Designing a nanobody against a Thermoprotei thioredoxin

This site on thioredoxin from Thermoprotei poses a mixed chemical problem. A tryptophan, a cysteine and several other nonpolar residues lie beside acidic loops and exposed backbone, so a binder must cover greasy surface while compensating polar groups for the water they lose.

The target sequence: MTTEKDPELGKLLEKKAKELMSQKPKGEVIHLDSKNFDSFLASHKIAVVDFWAEWCAPCLILAPIIEELAEDYPQVGFGKLNSDENPDIAARYGVMSLPTVIFFKDGEPVDEIIGAVPREEIEIRIKNLLGE

The starting nanobody: EVQLVESGGGVVQPGGSLRLSCAASGFTFSIPAMYWYRQAAGIERELIASITRSGKTWYVDSVKGRFTISRDNSENTMYLQMNSLRAEDTGLYYCTAREALERGNYYVLIFYWGQGTLVTVSS

Folding the sequences together gives this model.
């Protein structure tokens, strides 16, 4: 794996391997807030963010659909953001309805869906963004 | 008819305190969140504090530790206690409220704005 002539390369390779092994599990919806929102968008070429609130019953219906999609599309970043707890982020993206799903490409909002919709409507947009 | 009425603005010396109030009336549906915005001359309105019906709060960093938002859900009234005021806190302070209207598989959020109350911090 590494040559004995370059021990610093061996340390670098081991550090890189440890970082890869400590990566977050694939296919998980990440809980977003003001501390991680910008880095979340920066770390995913395609991202899907579910804007919700605790009192919003349709939001609760949509949540398991987003979780299923996160499992099936590990190359896509999935996040959820509580709009009451993060009003600055909700305002930044002009969220006027709940649930609202916003699709991002290279950190830019490119599409949105309003309401608890069937999985197919979300999935079609994901596939289009992936070039499928 | 929905109305938001702010009060409590005025002139105060640096280091002083003011308490703003916002009375909300005329709402048909629930008000899950209420907000304070501020606008200084030549600057866009800035969200500075929010509070949910359950009492969860948020503050912009420039006012954390100095401002305290609260609400009385039984009166639909919101307050902003402003302490340790600085010249840069001078501005027009607006109350806003978000009304949530159910539309089957989603809620529409309607924002209402008060007329604003002026806060002037000068030596």

Numbering is sequential along each chain and follows no antibody scheme. All structures, and all verdicts on binding, are computed rather than measured. Each mutant is built from, and compared with, the best design so far, called the incumbent.

Problem. In the binder's CDR3 loop, Tyr106 goes to Gly, Val108 to Glu and Leu109 to Pro. Tyr106 rests on target Ser97, Ile114 and Gly115, while Val108 grazes Met96 and Ser97. Leu109 contacts target Trp55, Met96 and Leu98, with a backbone hydrogen bond to Met96. Does predicted affinity go up or down?

Solution. Far down, and no reliable complex emerges. Proline lacks a backbone NH and could disrupt the pairing with Met96, but the blame cannot be apportioned.

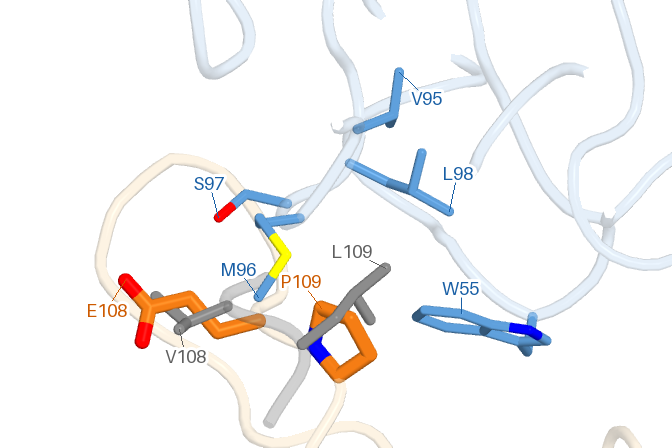
Leu109 to Pro and Val108 to Glu, with old side chains gray, new ones orange, and target residues including Trp55 and Met96 blue. Each close-up shows one of several predicted models, with close polar atoms joined by dashes; the text goes by what most predictions agree on, which may be fewer bonds.

Problem. Ser50 in CDR2 brushes target Asp84. In CDR3, Asn105 contacts target Gly115 and hydrogen-bonds to Ala116, while Tyr107 covers target Trp55, Cys56 and Pro58 and pairs backbones with Leu98. Identify the impact of Ser50 to Gln, Asn105 to Tyr and Tyr107 to Lys.

Solution. Predicted binding strength decreases sharply, and the binder cannot be placed with confidence. Putting a charge on a nonpolar patch is one plausible cause.

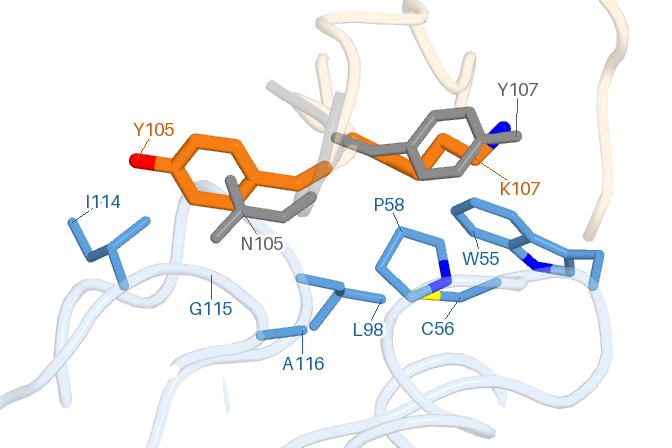
Tyr107 to Lys and Asn105 to Tyr, with target Trp55, Pro58 and Ala116.

Problem. Binder Asn105 leans on target Gly115 and bonds to the Ala116 backbone through both side chain and main chain. Does Asn105 to Gly improve modelled binding, or is it a liability?

Solution. Neither; it is about neutral, and the incumbent stays. Glycine keeps the main-chain bond, and binder Arg98 gains a hydrogen bond to target Ser83. The asparagine side chain seems dispensable.

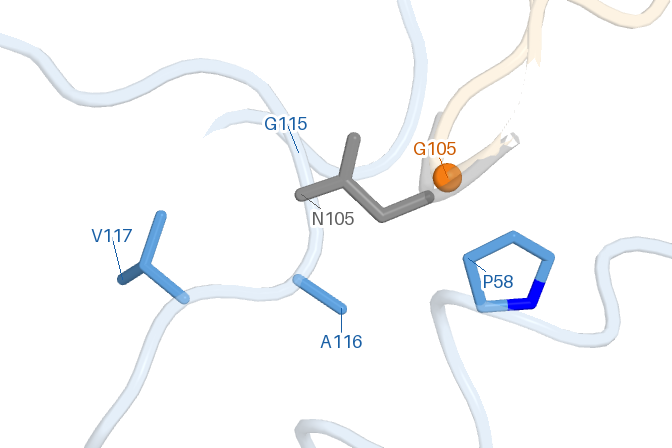
Asn105 to Gly, with target Gly115 and Ala116.

Problem. Pro32 in CDR1 touches target Trp55, Lys56 in CDR2 forms a salt bridge with target Glu85, and Phe111 in CDR3 has no lasting contact. Together, do Pro32 to Val, Lys56 to Ile and Phe111 to Pro help or hurt?

Solution. They help predicted binding, and this mutant becomes the incumbent. Ile56 lies against Glu85 and Pro111 meets target Met96, while Val32 has no steady partner. The Glu85 salt bridge disappears, as does one between binder Arg98 and target Asp84, suggesting that neither is essential. This comparison cannot credit any single mutation.

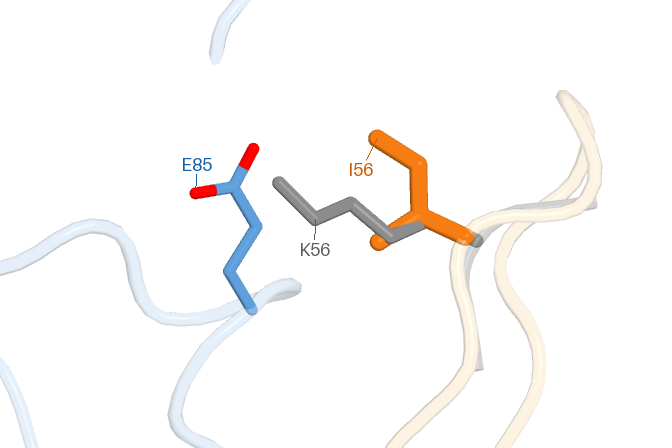
Lys56 to Ile, with target Glu85.

Problem. Ser50 in CDR2 now lightly touches target Asp84 and Pro87. Label Ser50 to Pro as gain, loss or neutral.

Solution. A predicted gain, carried forward in the new incumbent. Pro50 presses on target Glu85, binder Ala33 and Tyr35 settle against Asp84, and Tyr35 bonds to its backbone. Binder Trp58 and Asn105 give up some packing. The rigid ring may seat the binder better on this acidic loop.

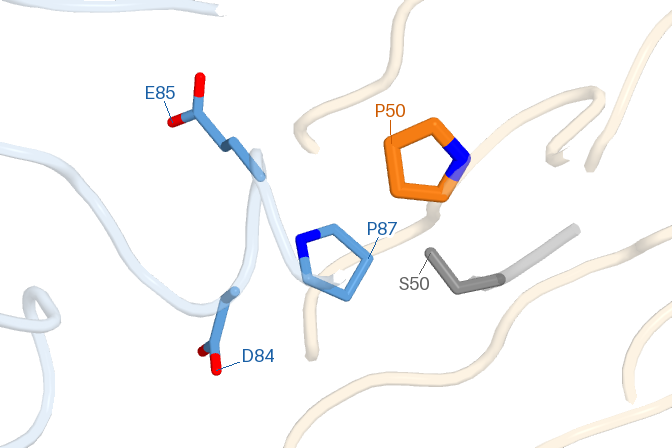
Ser50 to Pro, with target Asp84, Glu85 and Pro87.

Problem. Trp58 in CDR2 hydrogen-bonds to the backbone of target Glu85. Should you prioritize Trp58 to Leu when choosing binders to make?

Solution. No; predicted binding falls. Leucine only skims Glu85 and lacks the indole NH, so the missing hydrogen bond is a likely cause.

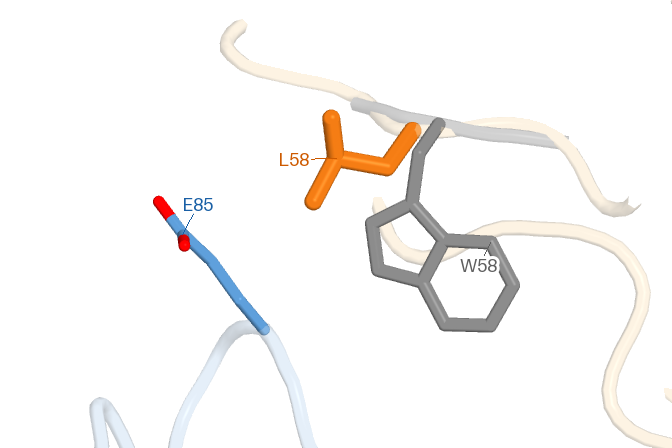
Trp58 to Leu, with target Glu85.

Problem. Tyr107 in CDR3 spans target Trp55, Cys56 and Pro58, with its backbone bonded to Leu98. In your opinion, does Tyr107 to Leu push computed affinity up or down?

Solution. Down, by a lot. Leucine retains the other partners but misses Pro58. Binder Val32, which touches Trp55 in the incumbent, lets go, and binder Arg98 loses a bond to target Ser83. The patch apparently needs the ring's reach as well as nonpolar character.

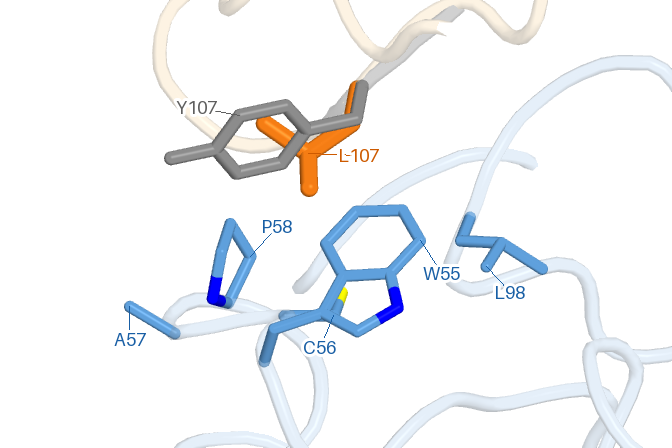
Tyr107 to Leu, with target Trp55, Cys56 and Pro58.

Problem. In the current incumbent, Pro111 of CDR3 has no persistent target contact. Identify the impact of Pro111 to Tyr.

Solution. Modelled binding strength decreases greatly. Tyrosine grazes target Pro87, and binder Leu47 and Arg53 pick up target Asp88 and Trp55, respectively. Meanwhile binder Val32, Arg98 and Asn105 lose contacts. Such scattered changes suggest that proline controls the loop's shape.

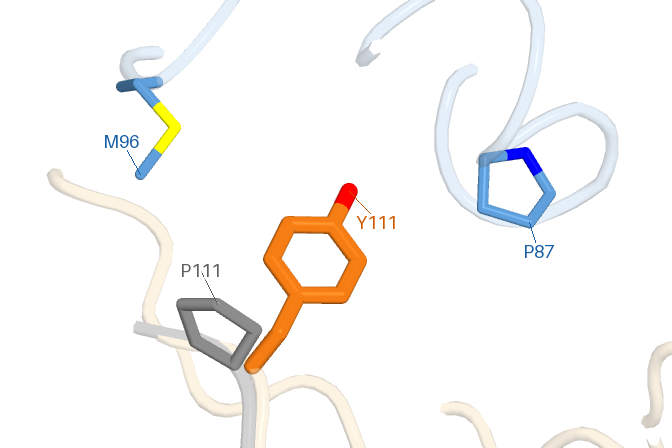
Pro111 to Tyr, with target Pro87 and Met96.

Problem. Thr52 in CDR2 makes only glancing contact with target Asp84 and Glu85. Is Thr52 to Ala an improvement or a liability?

Solution. It is predicted to be a serious liability. Alanine sits against Asp84, and binder Pro50 and Trp58 gain packing, but binder Ala33 and Tyr35 lose their hold on Asp84, hydrogen bond included. Threonine may keep those residues positioned.

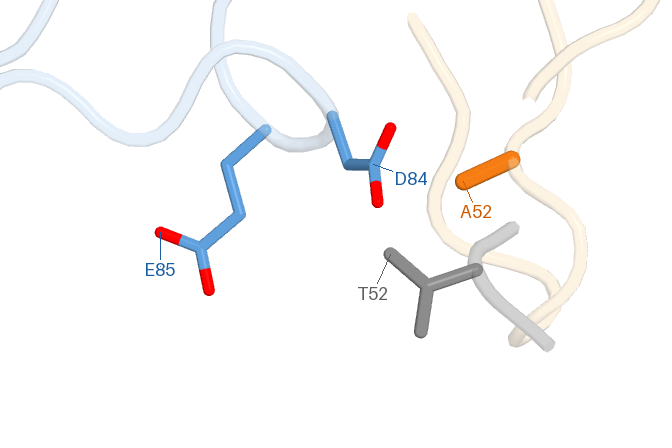
Thr52 to Ala, with target Asp84 and Glu85.

Problem. Arg98 in CDR3 hydrogen-bonds to both the backbone and side chain of target Ser83. Does Arg98 to Met help or hurt?

Solution. It hurts predicted binding badly. Methionine finds no stable contact, probably because it offers length without arginine's hydrogen-bond donors or positive charge.

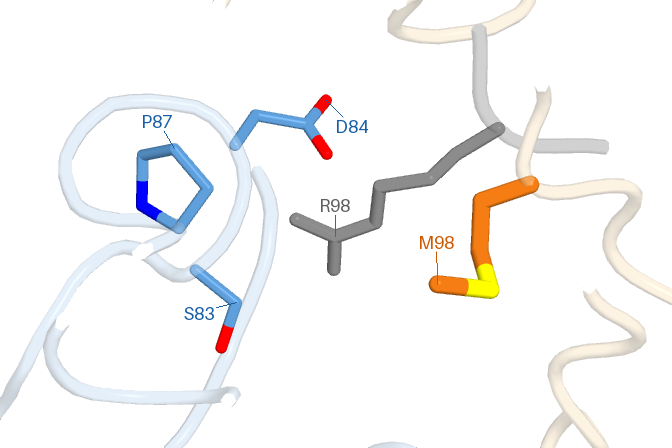
Arg98 to Met, with target Ser83 and Asp84.

Problem. Binder Ser54, in CDR2, just reaches target Glu54. Label Ser54 to Leu as gain, loss or neutral.

Solution. A predicted loss. Leucine makes the same faint contact, so the contacts do not explain the result.

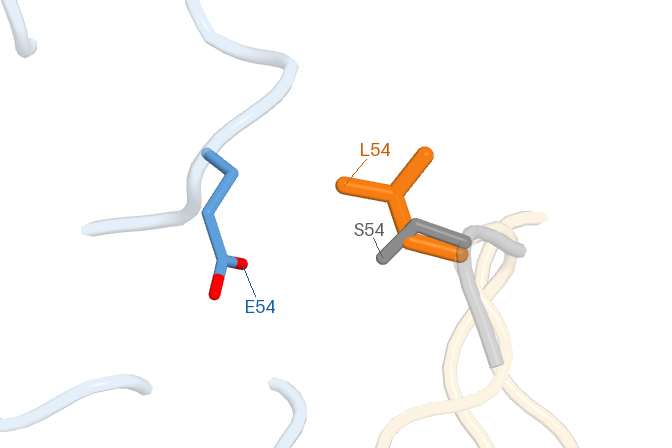
Binder Ser54 to Leu, with target Glu54.

Problem. Binder Pro111 has no steady partner on the target. Does Pro111 to Val deserve priority?

Solution. No; expected binding falls. Valine also stays clear of the target, while binder Val32 leaves target Trp55 and binder Leu47 and Arg53 gain the contacts seen with tyrosine. Losing proline's backbone constraint could explain both mutants.

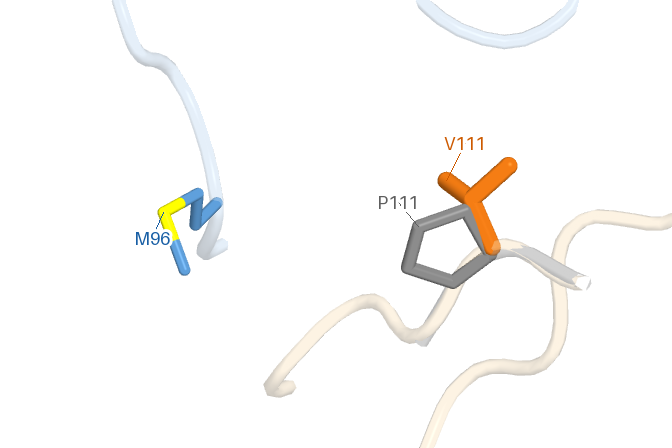
Pro111 to Val, with target Met96.

Problem. Val108 in CDR3 brushes target Met96 and Ser97. Would you expect Val108 to Ser to move affinity up or down?

Solution. Down, in the prediction. Serine keeps the same light contacts, which leaves the cause unclear. Valine's branching may favor the extended backbone through which its neighbors bond to the target.

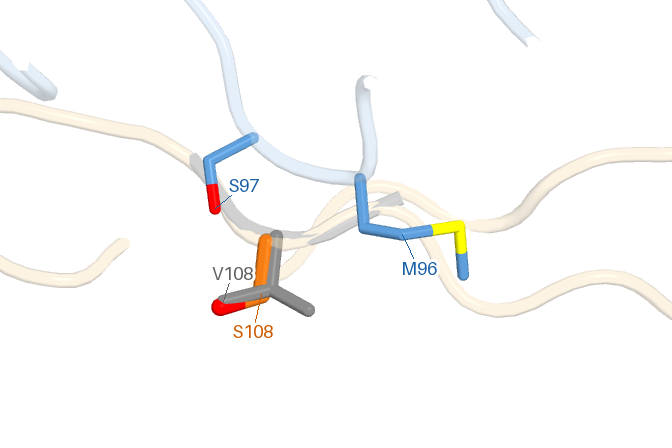
Val108 to Ser, with target Met96 and Ser97.

Problem. Binder Val32 touches target Trp55, binder Asn105 engages Gly115 and Ala116, and binder Tyr106 lies on Ser97 and Ile114. Identify the impact of Val32 to Met, Asn105 to Trp and Tyr106 to Val.

Solution. Computed binding strength decreases. Met32 holds no contact, Trp105 trades its former partners for target Ile61, and Val106 keeps only Ile114. The lost backbone bond to Ala116 may matter, though the effects cannot be separated.

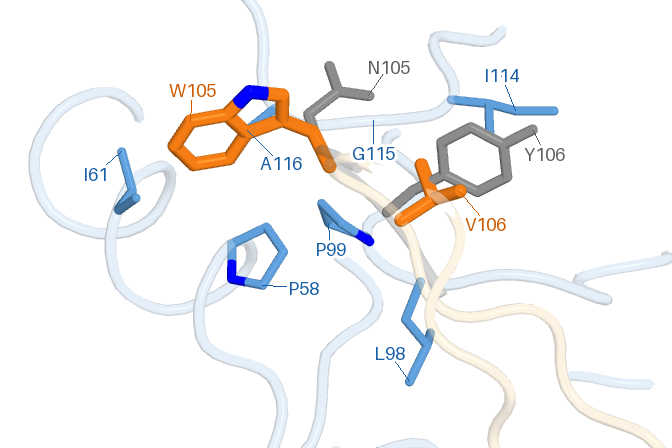
Tyr106 to Val and Asn105 to Trp, with target Ile61, Ile114 and Ala116.

Problem. Val32 in CDR1 rests against target Trp55. Does Val32 to Pro improve binding, or is it a liability?

Solution. Neither; predicted binding is about the same, and valine stays. Proline also touches Trp55, although binder Leu109 loses its packing against target Met96. The earlier gain from three mutations therefore probably owes little to position 32.

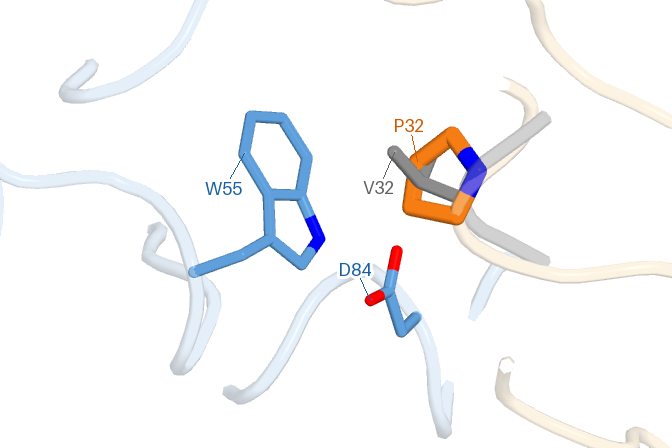
Val32 to Pro, with target Trp55 and Asp84.

Problem. Pro111 in CDR3 still makes no lasting target contact. Does Pro111 to Ala help or hurt?

Solution. It hurts modelled binding severely. Alanine has no steady contact either, and the shifts at binder Val32, Leu47 and Arg53 recur. Small, branched and aromatic replacements all lose, which points to proline's backbone geometry more than its size.

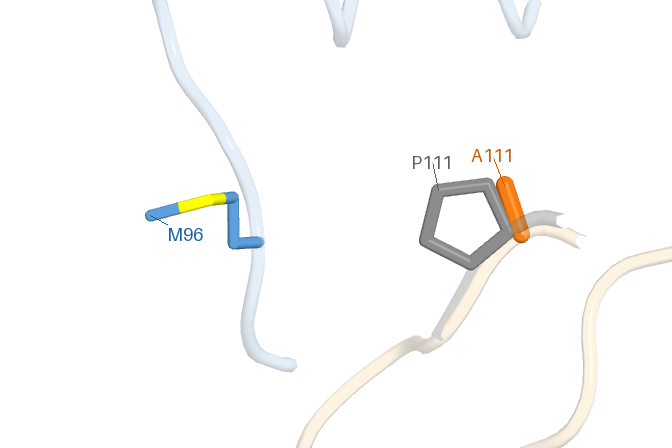
Pro111 to Ala, with target Met96.

The best design carries Pro32 to Val, Ser50 to Pro, Lys56 to Ile and Phe111 to Pro. It is predicted to bind far better than the start, with a confidently modelled interface.

Its sequence: EVQLVESGGGVVQPGGSLRLSCAASGFTFSIVAMYWYRQAAGIERELIAPITRSGITWYVDSVKGRFTISRDNSENTMYLQMNSLRAEDTGLYYCTAREALERGNYYVLIPYWGQGTLVTVSS

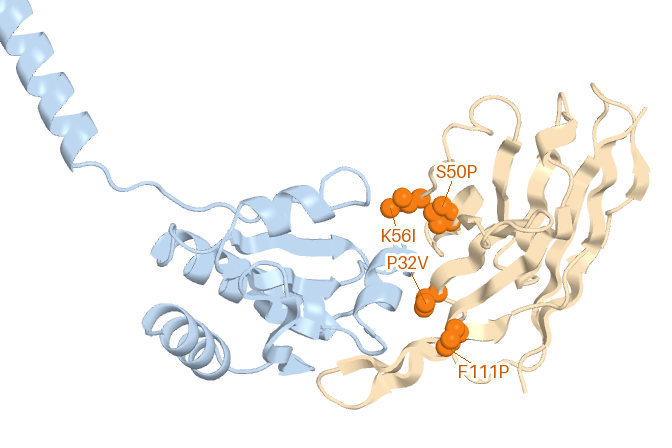
The final complex, with the target pale blue, the binder pale orange and side chains that differ from the start as orange spheres.

The predictions favor a CDR3 whose backbone at positions 105, 107 and 109 pairs with target Ala116, Leu98 and Met96. Aromatic Tyr107 covers target Trp55, Cys56 and Pro58. Binder Tyr106 and Leu109 add packing, though neither is tested alone. Along the target's acidic loop, the preference is for hydrogen-bond donors: binder Arg98 to Ser83, Tyr35 to the Asp84 backbone and Trp58 to the Glu85 backbone. Salt bridges there appear optional.

The predictions also favor binder residues that seem to shape the interface, namely proline at 50 and 111, threonine at 52 and valine at 108. Position 32 accepts valine or proline, and 105 tolerates glycine. They argue against removing the ring at 107, putting aliphatic side chains at 54, 58 or 98, and assuming that a residue with little target contact is free to change.